The starting design was a 63-residue minibinder that laid two helices across a largely β-strand surface of its target, a DUF3224 domain-containing protein from Sphingomonas.

Target sequence: MQPHIRAIVVASAHAFVIRKKVAGLYDHTAARHLRIAAEALGEHLQGYDGDRDARFGGSLPDLHDAREGTSVHIEIDGDAARGYDRGSAGHFSATVSEQRVQLYDHAEGTWFSFEVQTA

Starting design: NEEERRRRIYRKFLTWLKEVARKARQEGDDDRQRFIYRIFLDFAKKMREEGVDVDEIVAEAEQ

Folding the sequences together gives this model.
């Protein structure tokens, strides 16, 4: 799963689970702040990736990246999210807390940790 | 130190939200402008509550 798709998944999962506006991520693996904004209303997500000037969003279980036209299947269950990136056929699972998301990328076979800034 | 670096990163992110909202307004993209501006205002409020000085950035966004 590409890094920008991981960021979309993380921001979306956090927005749906915590129900606060996402106002940035810190990617501990890349040691970078990511310019991501996202908001969930009901089952609908509206998102913007400032590093790519790209909109993303949709309605559960389907999210899309408007810049690349790729889509993600995501299911939310309590504080967990799981699904797959249709562009790479890569599966993922994540655990969400108030300020953090831990994501396992099955295609990469490794964990990614993110800190979430909320509004 | 770490706290000061965090505050600079927060202010840079807030400035970026301001510019995205301004660009969306100039382009006539009302949905994007409203979406980004709502996040901008809520984030600015949270930064003030945490003691981060954002008054100049907010004043510029209201112009």
């Amino acid at each position: 799963m590409q890094p920008h798709i991981r960021a979309i998944v993380v921001a979306s999962a956090h927005a749906f689970v915590i129900r606060k506006k996402v106002a940035g991520l810190y990617d501990h693996t890349a040691a970078r702040h990511l310019r991501i904004a996202a908001e969930a209303l009901g089952e609908h997500l509206q998102g913007y990736d400032g590093d790519r000037d790209a909109r993303f969003g949709g309605s559960l279980p389907d999210l899309h990246d408007a810049r690349e036209g790729t889509s993600v299947h995501i299911e939310i269950d309590g504080d967990a999210a799981r699904g797959y990136d249709r562009g790479s056929a890569g599966h993922f699972s994540a655990t969400v807390s108030e300020q953090r998301v831990q994501l396992y990328d099955h295609a990469e076979g490794t964990w990614f940790s993110f800190e979430v800034q909320t509004a | 130190n770490e706290e000061e670096r965090r505050r600079r990163i927060y202010r840079k992110f807030l400035t970026w939200l301001k510019e995205v909202a301004r660009k969306a307004r100039q382009e006539g993209d009302d949905d994007r402008q409203r979406f980004i501006y709502r996040i901008f205002l809520d984030f600015a409020k949270k930064m003030r509550e945490e003691g981060v000085d954002v008054d100049e950035i907010v004043a510029e966004a209201e112009q």

Every structure here was modelled, and every verdict on binding is a prediction from those models, not a measurement.

On the binder's first helix, Ile9, Phe13, Trp16 and Val20 ran from target His33 past Gly24 and Arg35 to Tyr48. The second helix ran back from Arg32, beside target Tyr48, to Lys46 at the target's C-terminus.

## Design 1: positions 9 and 32

Introducing Ile9 to Tyr and Arg32 to Glu into the binder sharply decreased its predicted affinity. Ile9 had rested against target His33, and Arg32 had lain among target Tyr48, Asp53 and Arg55. The variant could not be placed reliably, and neither substitution could be blamed alone. The starting design remained the current lead.

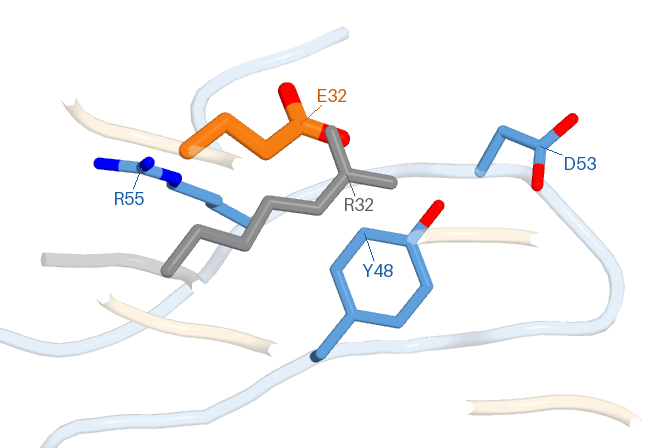
Arg32 to Glu beside target Tyr48, Asp53 and Arg55, with the old side chain gray, the new one orange and target residues blue. Each close-up shows one of several predicted models, with close polar atoms joined by dashes; the description keeps to bonds found in a majority of the models.

## Design 2: position 9

Predicted binding deteriorated after Ile9 to Asn, and the substitution was dropped. No dependable bound structure emerged, but a small polar amide was probably a poor replacement for hydrocarbon against the ring of target His33.

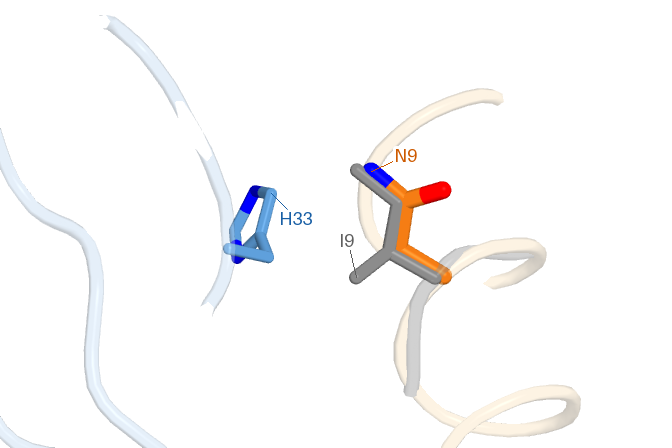
Ile9 to Asn near target His33, overlaid on the earlier design's pose.

## Design 3: position 32

Arg32 to Leu, set against the current lead, was predicted to bind far more strongly. Arginine had formed a salt bridge with target Asp53 but also held its positive charge close to target Arg55. Leucine gave up the bridge and kept contact with target Tyr48 and Arg55, suggesting that relief from repulsion outweighed the lost pairing. This became the current lead.

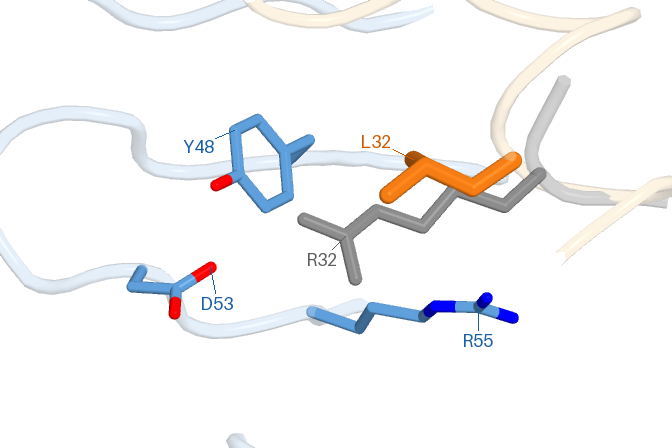
Arg32 to Leu among target Tyr48, Asp53 and Arg55.

## Design 4: positions 13, 17, 35 and 36

With Phe13 to Ser, Leu17 to Asp, Phe35 to Gln and Ile36 to Trp, computed binding came out far weaker than for the current lead. Phe13 had contacted target Gly24, His33 and Gln117, while Leu17 grazed target Ala23. Phe35 had covered target Ala37, Ala38, Gln46 and Gly47, and Ile36 had met target Tyr48. Making so much nonpolar surface polar may have been too costly, but no reliable pose was available to show it. The design was set aside.

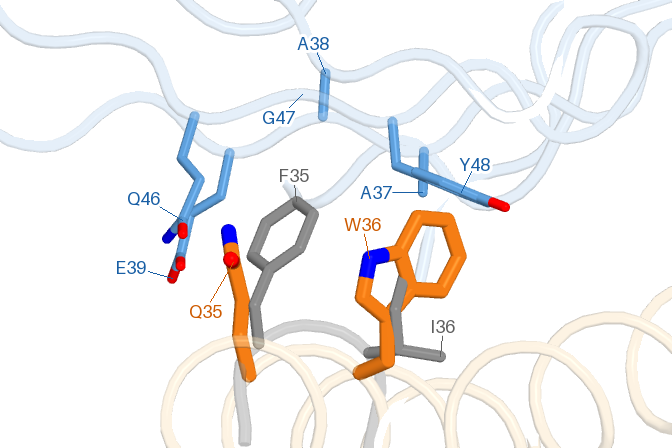
Phe35 to Gln and Ile36 to Trp, overlaid on the earlier pose near target Ala37, Gln46 and Tyr48.

## Design 5: position 32

Introducing Leu32 to Val left predicted affinity essentially unchanged. Valine still reached target Tyr48 and Arg55, so a shorter aliphatic side chain apparently sufficed. Elsewhere, Phe35 gained contact with target Glu39 and Trp16 lost target Tyr48. Leucine was retained.

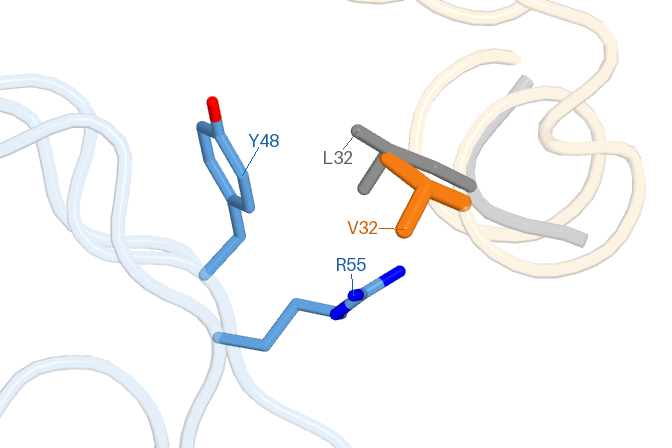
Leu32 to Val against target Tyr48 and Arg55.

## Design 6: positions 12, 29, 43 and 46

Modelled binding remained comparable after Lys12 to Ile, Asp29 to Glu, Phe43 to His and Lys46 to Arg. Ile12 only brushed target His33, and Glu29, in the loop, lost aspartate's salt bridge to target Arg55. His43 gave up target Gln117 but hydrogen-bonded to the backbone of target Thr118, while Arg46 preserved lysine's bonds to that residue. Gains and losses may have cancelled, and the current lead stood.

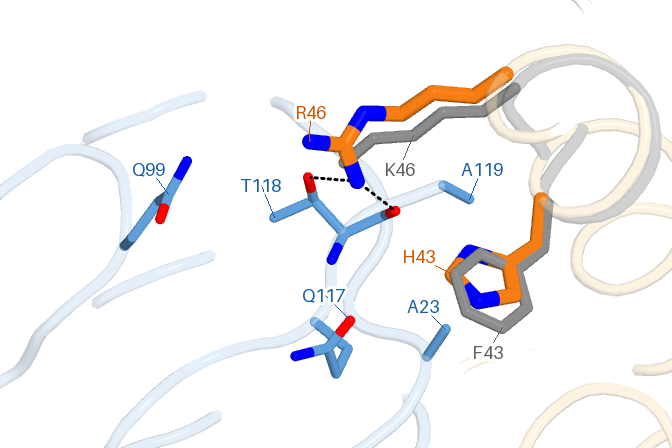
Phe43 to His and Lys46 to Arg near target Ala23, Gln117, Thr118 and Ala119.

## Design 7: positions 23, 35, 38 and 42

Lys23 to Ile, Phe35 to Trp, Arg38 to Lys and Asp42 to Gln were together predicted to be equivalent to the current lead. The larger Trp35 extended to target Tyr48 and hydrogen-bonded to target Glu39, with which Lys38 kept a salt bridge. However, Ile23 lost lysine's bridge to target Asp53, Gln42 exchanged a bridge to target Lys21 for a hydrogen bond, and binder Ile36 left target Tyr48. The trade seemed even and was not carried forward.

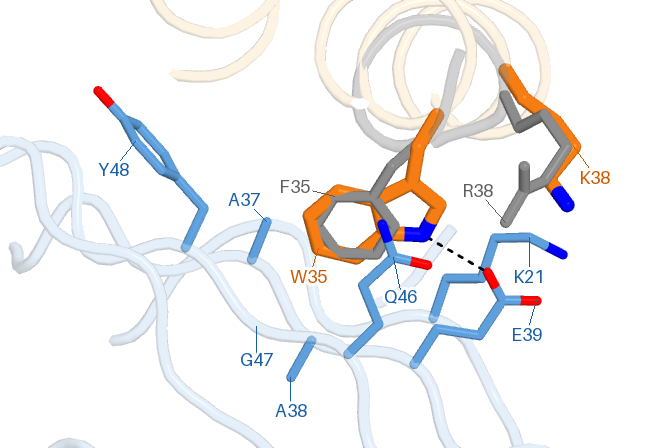
Phe35 to Trp and Arg38 to Lys near target Lys21, Glu39 and Tyr48.

## Design 8: positions 9 and 13

With Ile9 to Leu and Phe13 to Ser, predicted binding came out stronger than for the current lead. Leu9 kept target His33 and added target Tyr26. Where the phenyl ring had made nonpolar contact, Ser13 hydrogen-bonded to target His33, Gln117 and the Ala23 backbone. Binder Trp16 also bonded to that backbone, and binder Arg5 paired with target Glu115, although binder Glu2 came near the same acid.

A smaller residue at 13 plausibly let the first helix settle closer, but the credit could not be divided. Both substitutions were kept. Ser13 had also appeared in Design 4, a reminder that a poor combination says little about each member.

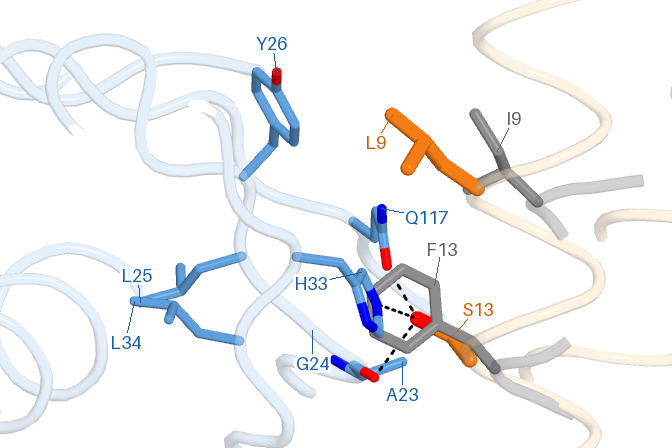
Phe13 to Ser and Ile9 to Leu among target Ala23, Tyr26, His33 and Gln117.

## Design 9: position 46

Introducing Lys46 to Thr left computed affinity about where it was. Threonine stayed against target Ala119 but lost the hydrogen bonds to target Thr118, and Trp16 lost its bond to target Ala23. The bonds at this end of the second helix therefore seemed to contribute little. Lys46 stayed.

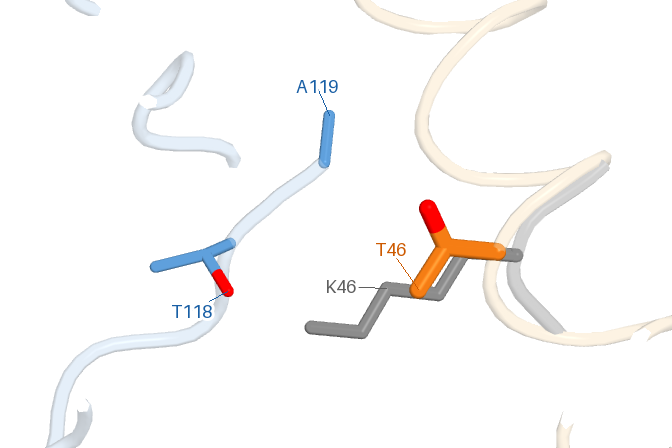
Lys46 to Thr beside target Thr118 and Ala119.

## Design 10: position 16

Predicted binding improved after Trp16 to Tyr. Tryptophan had spread across target Arg35, Ile36, Ala37, Tyr48 and Gly50 while bonding to the target's Ala23 backbone. Tyrosine lay against target Ala23, His33 and Arg35 and hydrogen-bonded to the target backbone at Ala23, Ile36 and Ala37. A hydroxyl can both donate and accept, which may have suited these backbone groups enough to offset Ser13 losing its bond to target Ala23. This became the current lead.

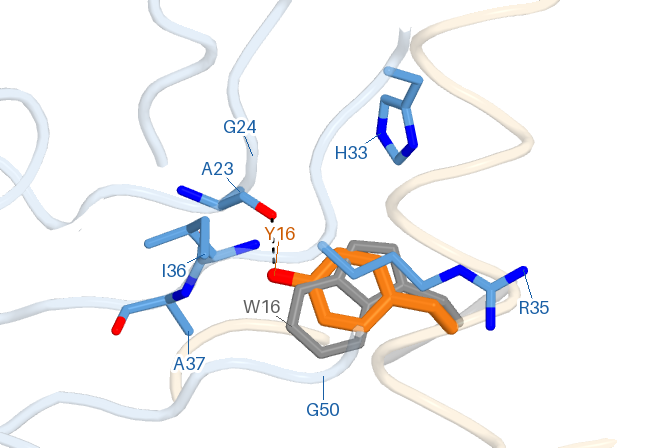
Trp16 to Tyr among target Ala23, His33, Arg35, Ile36 and Ala37.

## Design 11: positions 32 and 35

Leu32 to Ser with Phe35 to Tyr gave weaker predicted binding than the current lead. Ser32 stayed on target Tyr48 and added a hydrogen bond to target Arg55. Tyr35 bonded to the target backbone at Glu39 and Gln46 but left target Ala37 and Ala38, while Tyr16 lost its bonds to target Ala23 and Ile36. The new polar contacts apparently did not repay those losses, and neither substitution was kept.

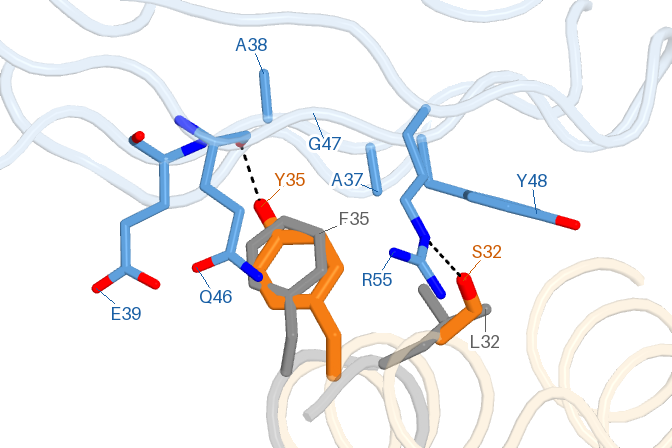
Phe35 to Tyr and Leu32 to Ser near target Glu39, Gln46, Tyr48 and Arg55.

## Design 12: position 3

With Glu3 to Arg, modelled binding came out about equal to the current lead, which was retained. Neither side chain engaged the target consistently from the start of the first helix, which probably explains why reversing the charge mattered so little.

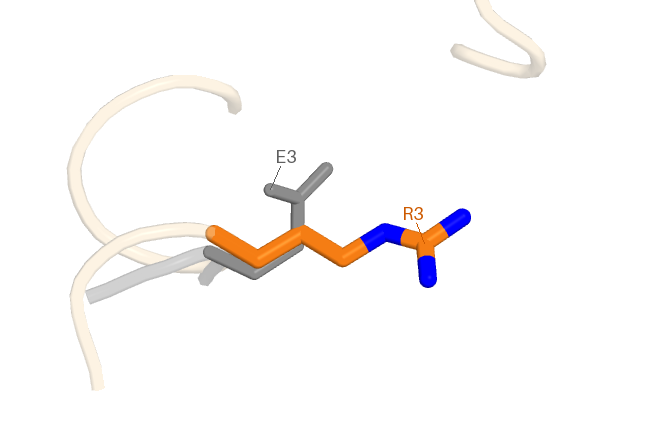
Glu3 to Arg, with no target residue close enough to draw.

## Design 13: positions 13, 23, 35 and 39

Introducing Ser13 to Gln, Lys23 to Gln, Phe35 to Arg and Ile39 to Met greatly decreased predicted affinity. Ser13 had bonded to target His33 and Gln117, Lys23 had skimmed target Asp53, and Ile39 had rested on target Lys21 and Ala23. The variant's placement was uncertain, so crowding at 13 and a charge on the patch beneath Phe35 were only possible causes. The current lead stood.

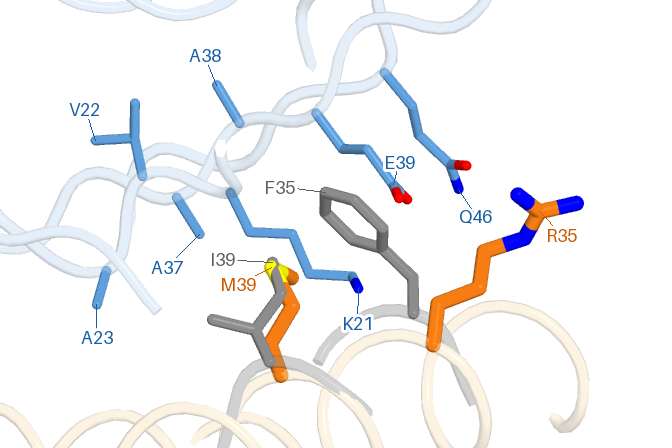
Phe35 to Arg and Ile39 to Met, overlaid on the earlier pose near target Lys21, Ala23, Ala37 and Gln46.

## Design 14: positions 3, 10, 16 and 43

After Glu3 to Arg, Tyr10 to Asn, Tyr16 to Trp and Phe43 to Leu, computed binding improved. Arg3 remained clear of the target, Asn10 touched target Gln117 more lightly than tyrosine had, and Leu43 kept only target Ala119. Trp16 recovered its broad footprint, out to target Tyr48 and Gly50. Leu9 shifted from target His33 to Gln117, while Ser13 traded its bond to target Gln117 for one to the target's Ala23 backbone.

These contacts did not clearly explain the gain. Tested singly, Arg3 had been neutral and tryptophan had ranked below tyrosine, so the smaller residues at 10 and 43, or the combination, may have been responsible. All four entered the current lead.

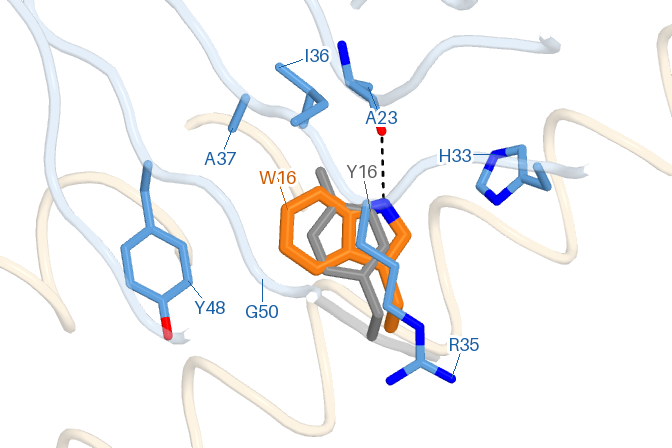
Tyr16 to Trp among target Ala23, Arg35, Ala37, Tyr48 and Gly50.

## Design 15: position 17

Leu17 to Phe, compared with the current lead, was predicted to bind more weakly. Leucine had hardly reached target Ala23, whereas phenylalanine pressed against target Ala23 and Ala37. The neighbouring Trp16 lost its bond to the former and its contact with the latter, and Ser13 sat less snugly on target Ala23. The ring seemed to compete with its neighbours for the same surface, and Leu17 was retained.

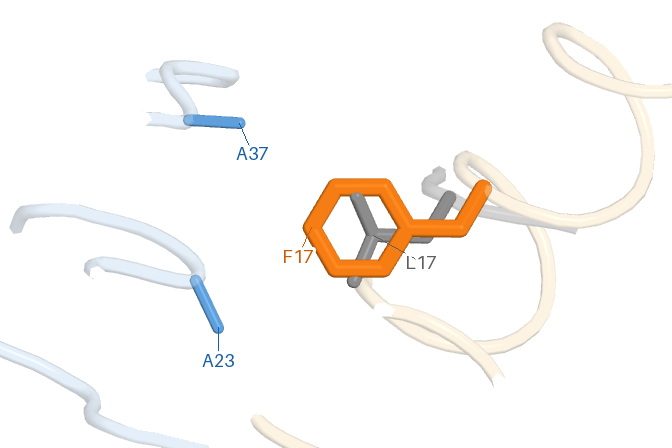
Leu17 to Phe beside target Ala23 and Ala37.

## Design 16: position 2

With Glu2 to Asp, predicted binding came out level with the current lead. Neither acid made lasting contact with the target, and a new contact between binder Arg5 and target Tyr26 brought no evident benefit. Glu2 stayed.

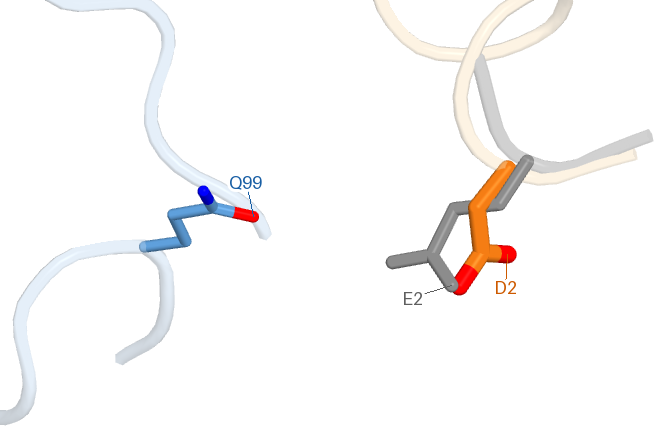
Glu2 to Asp, shown with target Gln99.

## Design 17: position 13

Introducing Ser13 to Tyr decreased predicted affinity by a large margin. Tyrosine kept a hydrogen bond to target His33, lay against target Gly24 and Gln117 and bonded to the target's Leu25 backbone, but gave up serine's hold on target Ala23. Leu9 exchanged target Tyr26 and Gln117 for His33, and binder Glu19 lost its salt bridge to target Arg35. The bulky ring probably displaced the first helix, and the substitution was dropped.

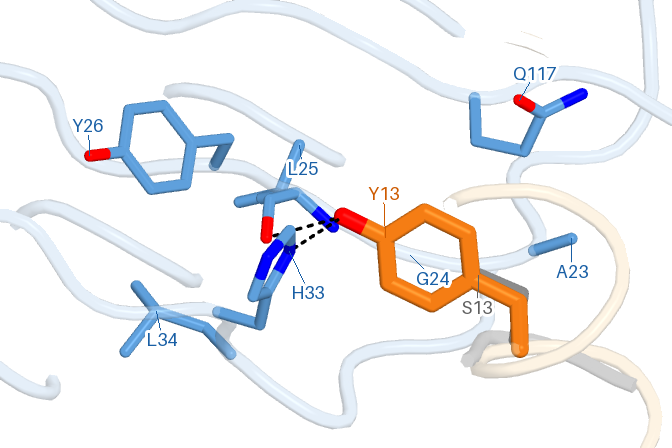
Ser13 to Tyr among target Ala23, Gly24, Leu25, His33 and Gln117.

## The best design and what the target favors

Design 14 ranked best, with predicted binding far stronger than the starting design's. It differed from the start by Glu3 to Arg, Ile9 to Leu, Tyr10 to Asn, Phe13 to Ser, Arg32 to Leu and Phe43 to Leu.

Final sequence: NERERRRRLNRKSLTWLKEVARKARQEGDDDLQRFIYRIFLDLAKKMREEGVDVDEIVAEAEQ

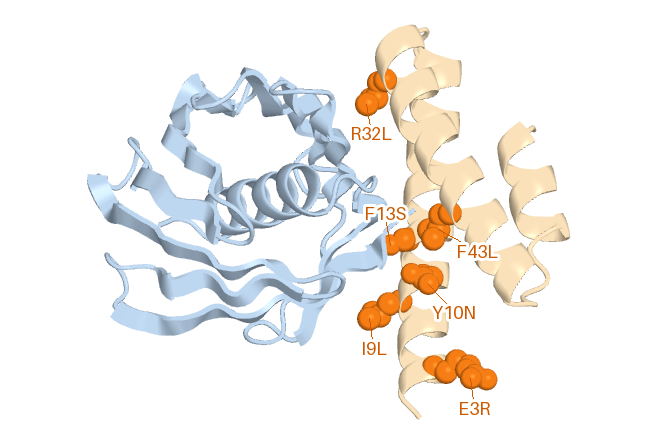
The final complex, with the target pale blue, the binder pale orange and side chains that differ from the start as orange spheres.

On the binder's first helix, the predictions favored an aliphatic residue at 9 near target Tyr26 and His33, a small hydrogen-bonding residue at 13, and an aromatic at 16 able to bond to the target's Ala23 backbone. Tyrosine won the direct comparison at 16 and was not tried alongside Asn10 and Leu43.

On the second helix, they favored leucine or valine at 32 against target Tyr48. Phenylalanine at 35 covered the patch around target Ala37 and Gly47, and tryptophan appeared tolerated, although that position was never changed alone. Salt bridges to target Lys21, Arg35, Arg55 and Glu115 bordered the final interface, while binder positions 2, 3 and 46 accepted the substitutions tried with little effect.

The predictions argued against arginine at 32 beside target Arg55, a small polar residue at 9, and bulky rings at 13 or 17. Added contacts tended not to help when they came at the expense of those already made by binder positions 9, 13 and 16.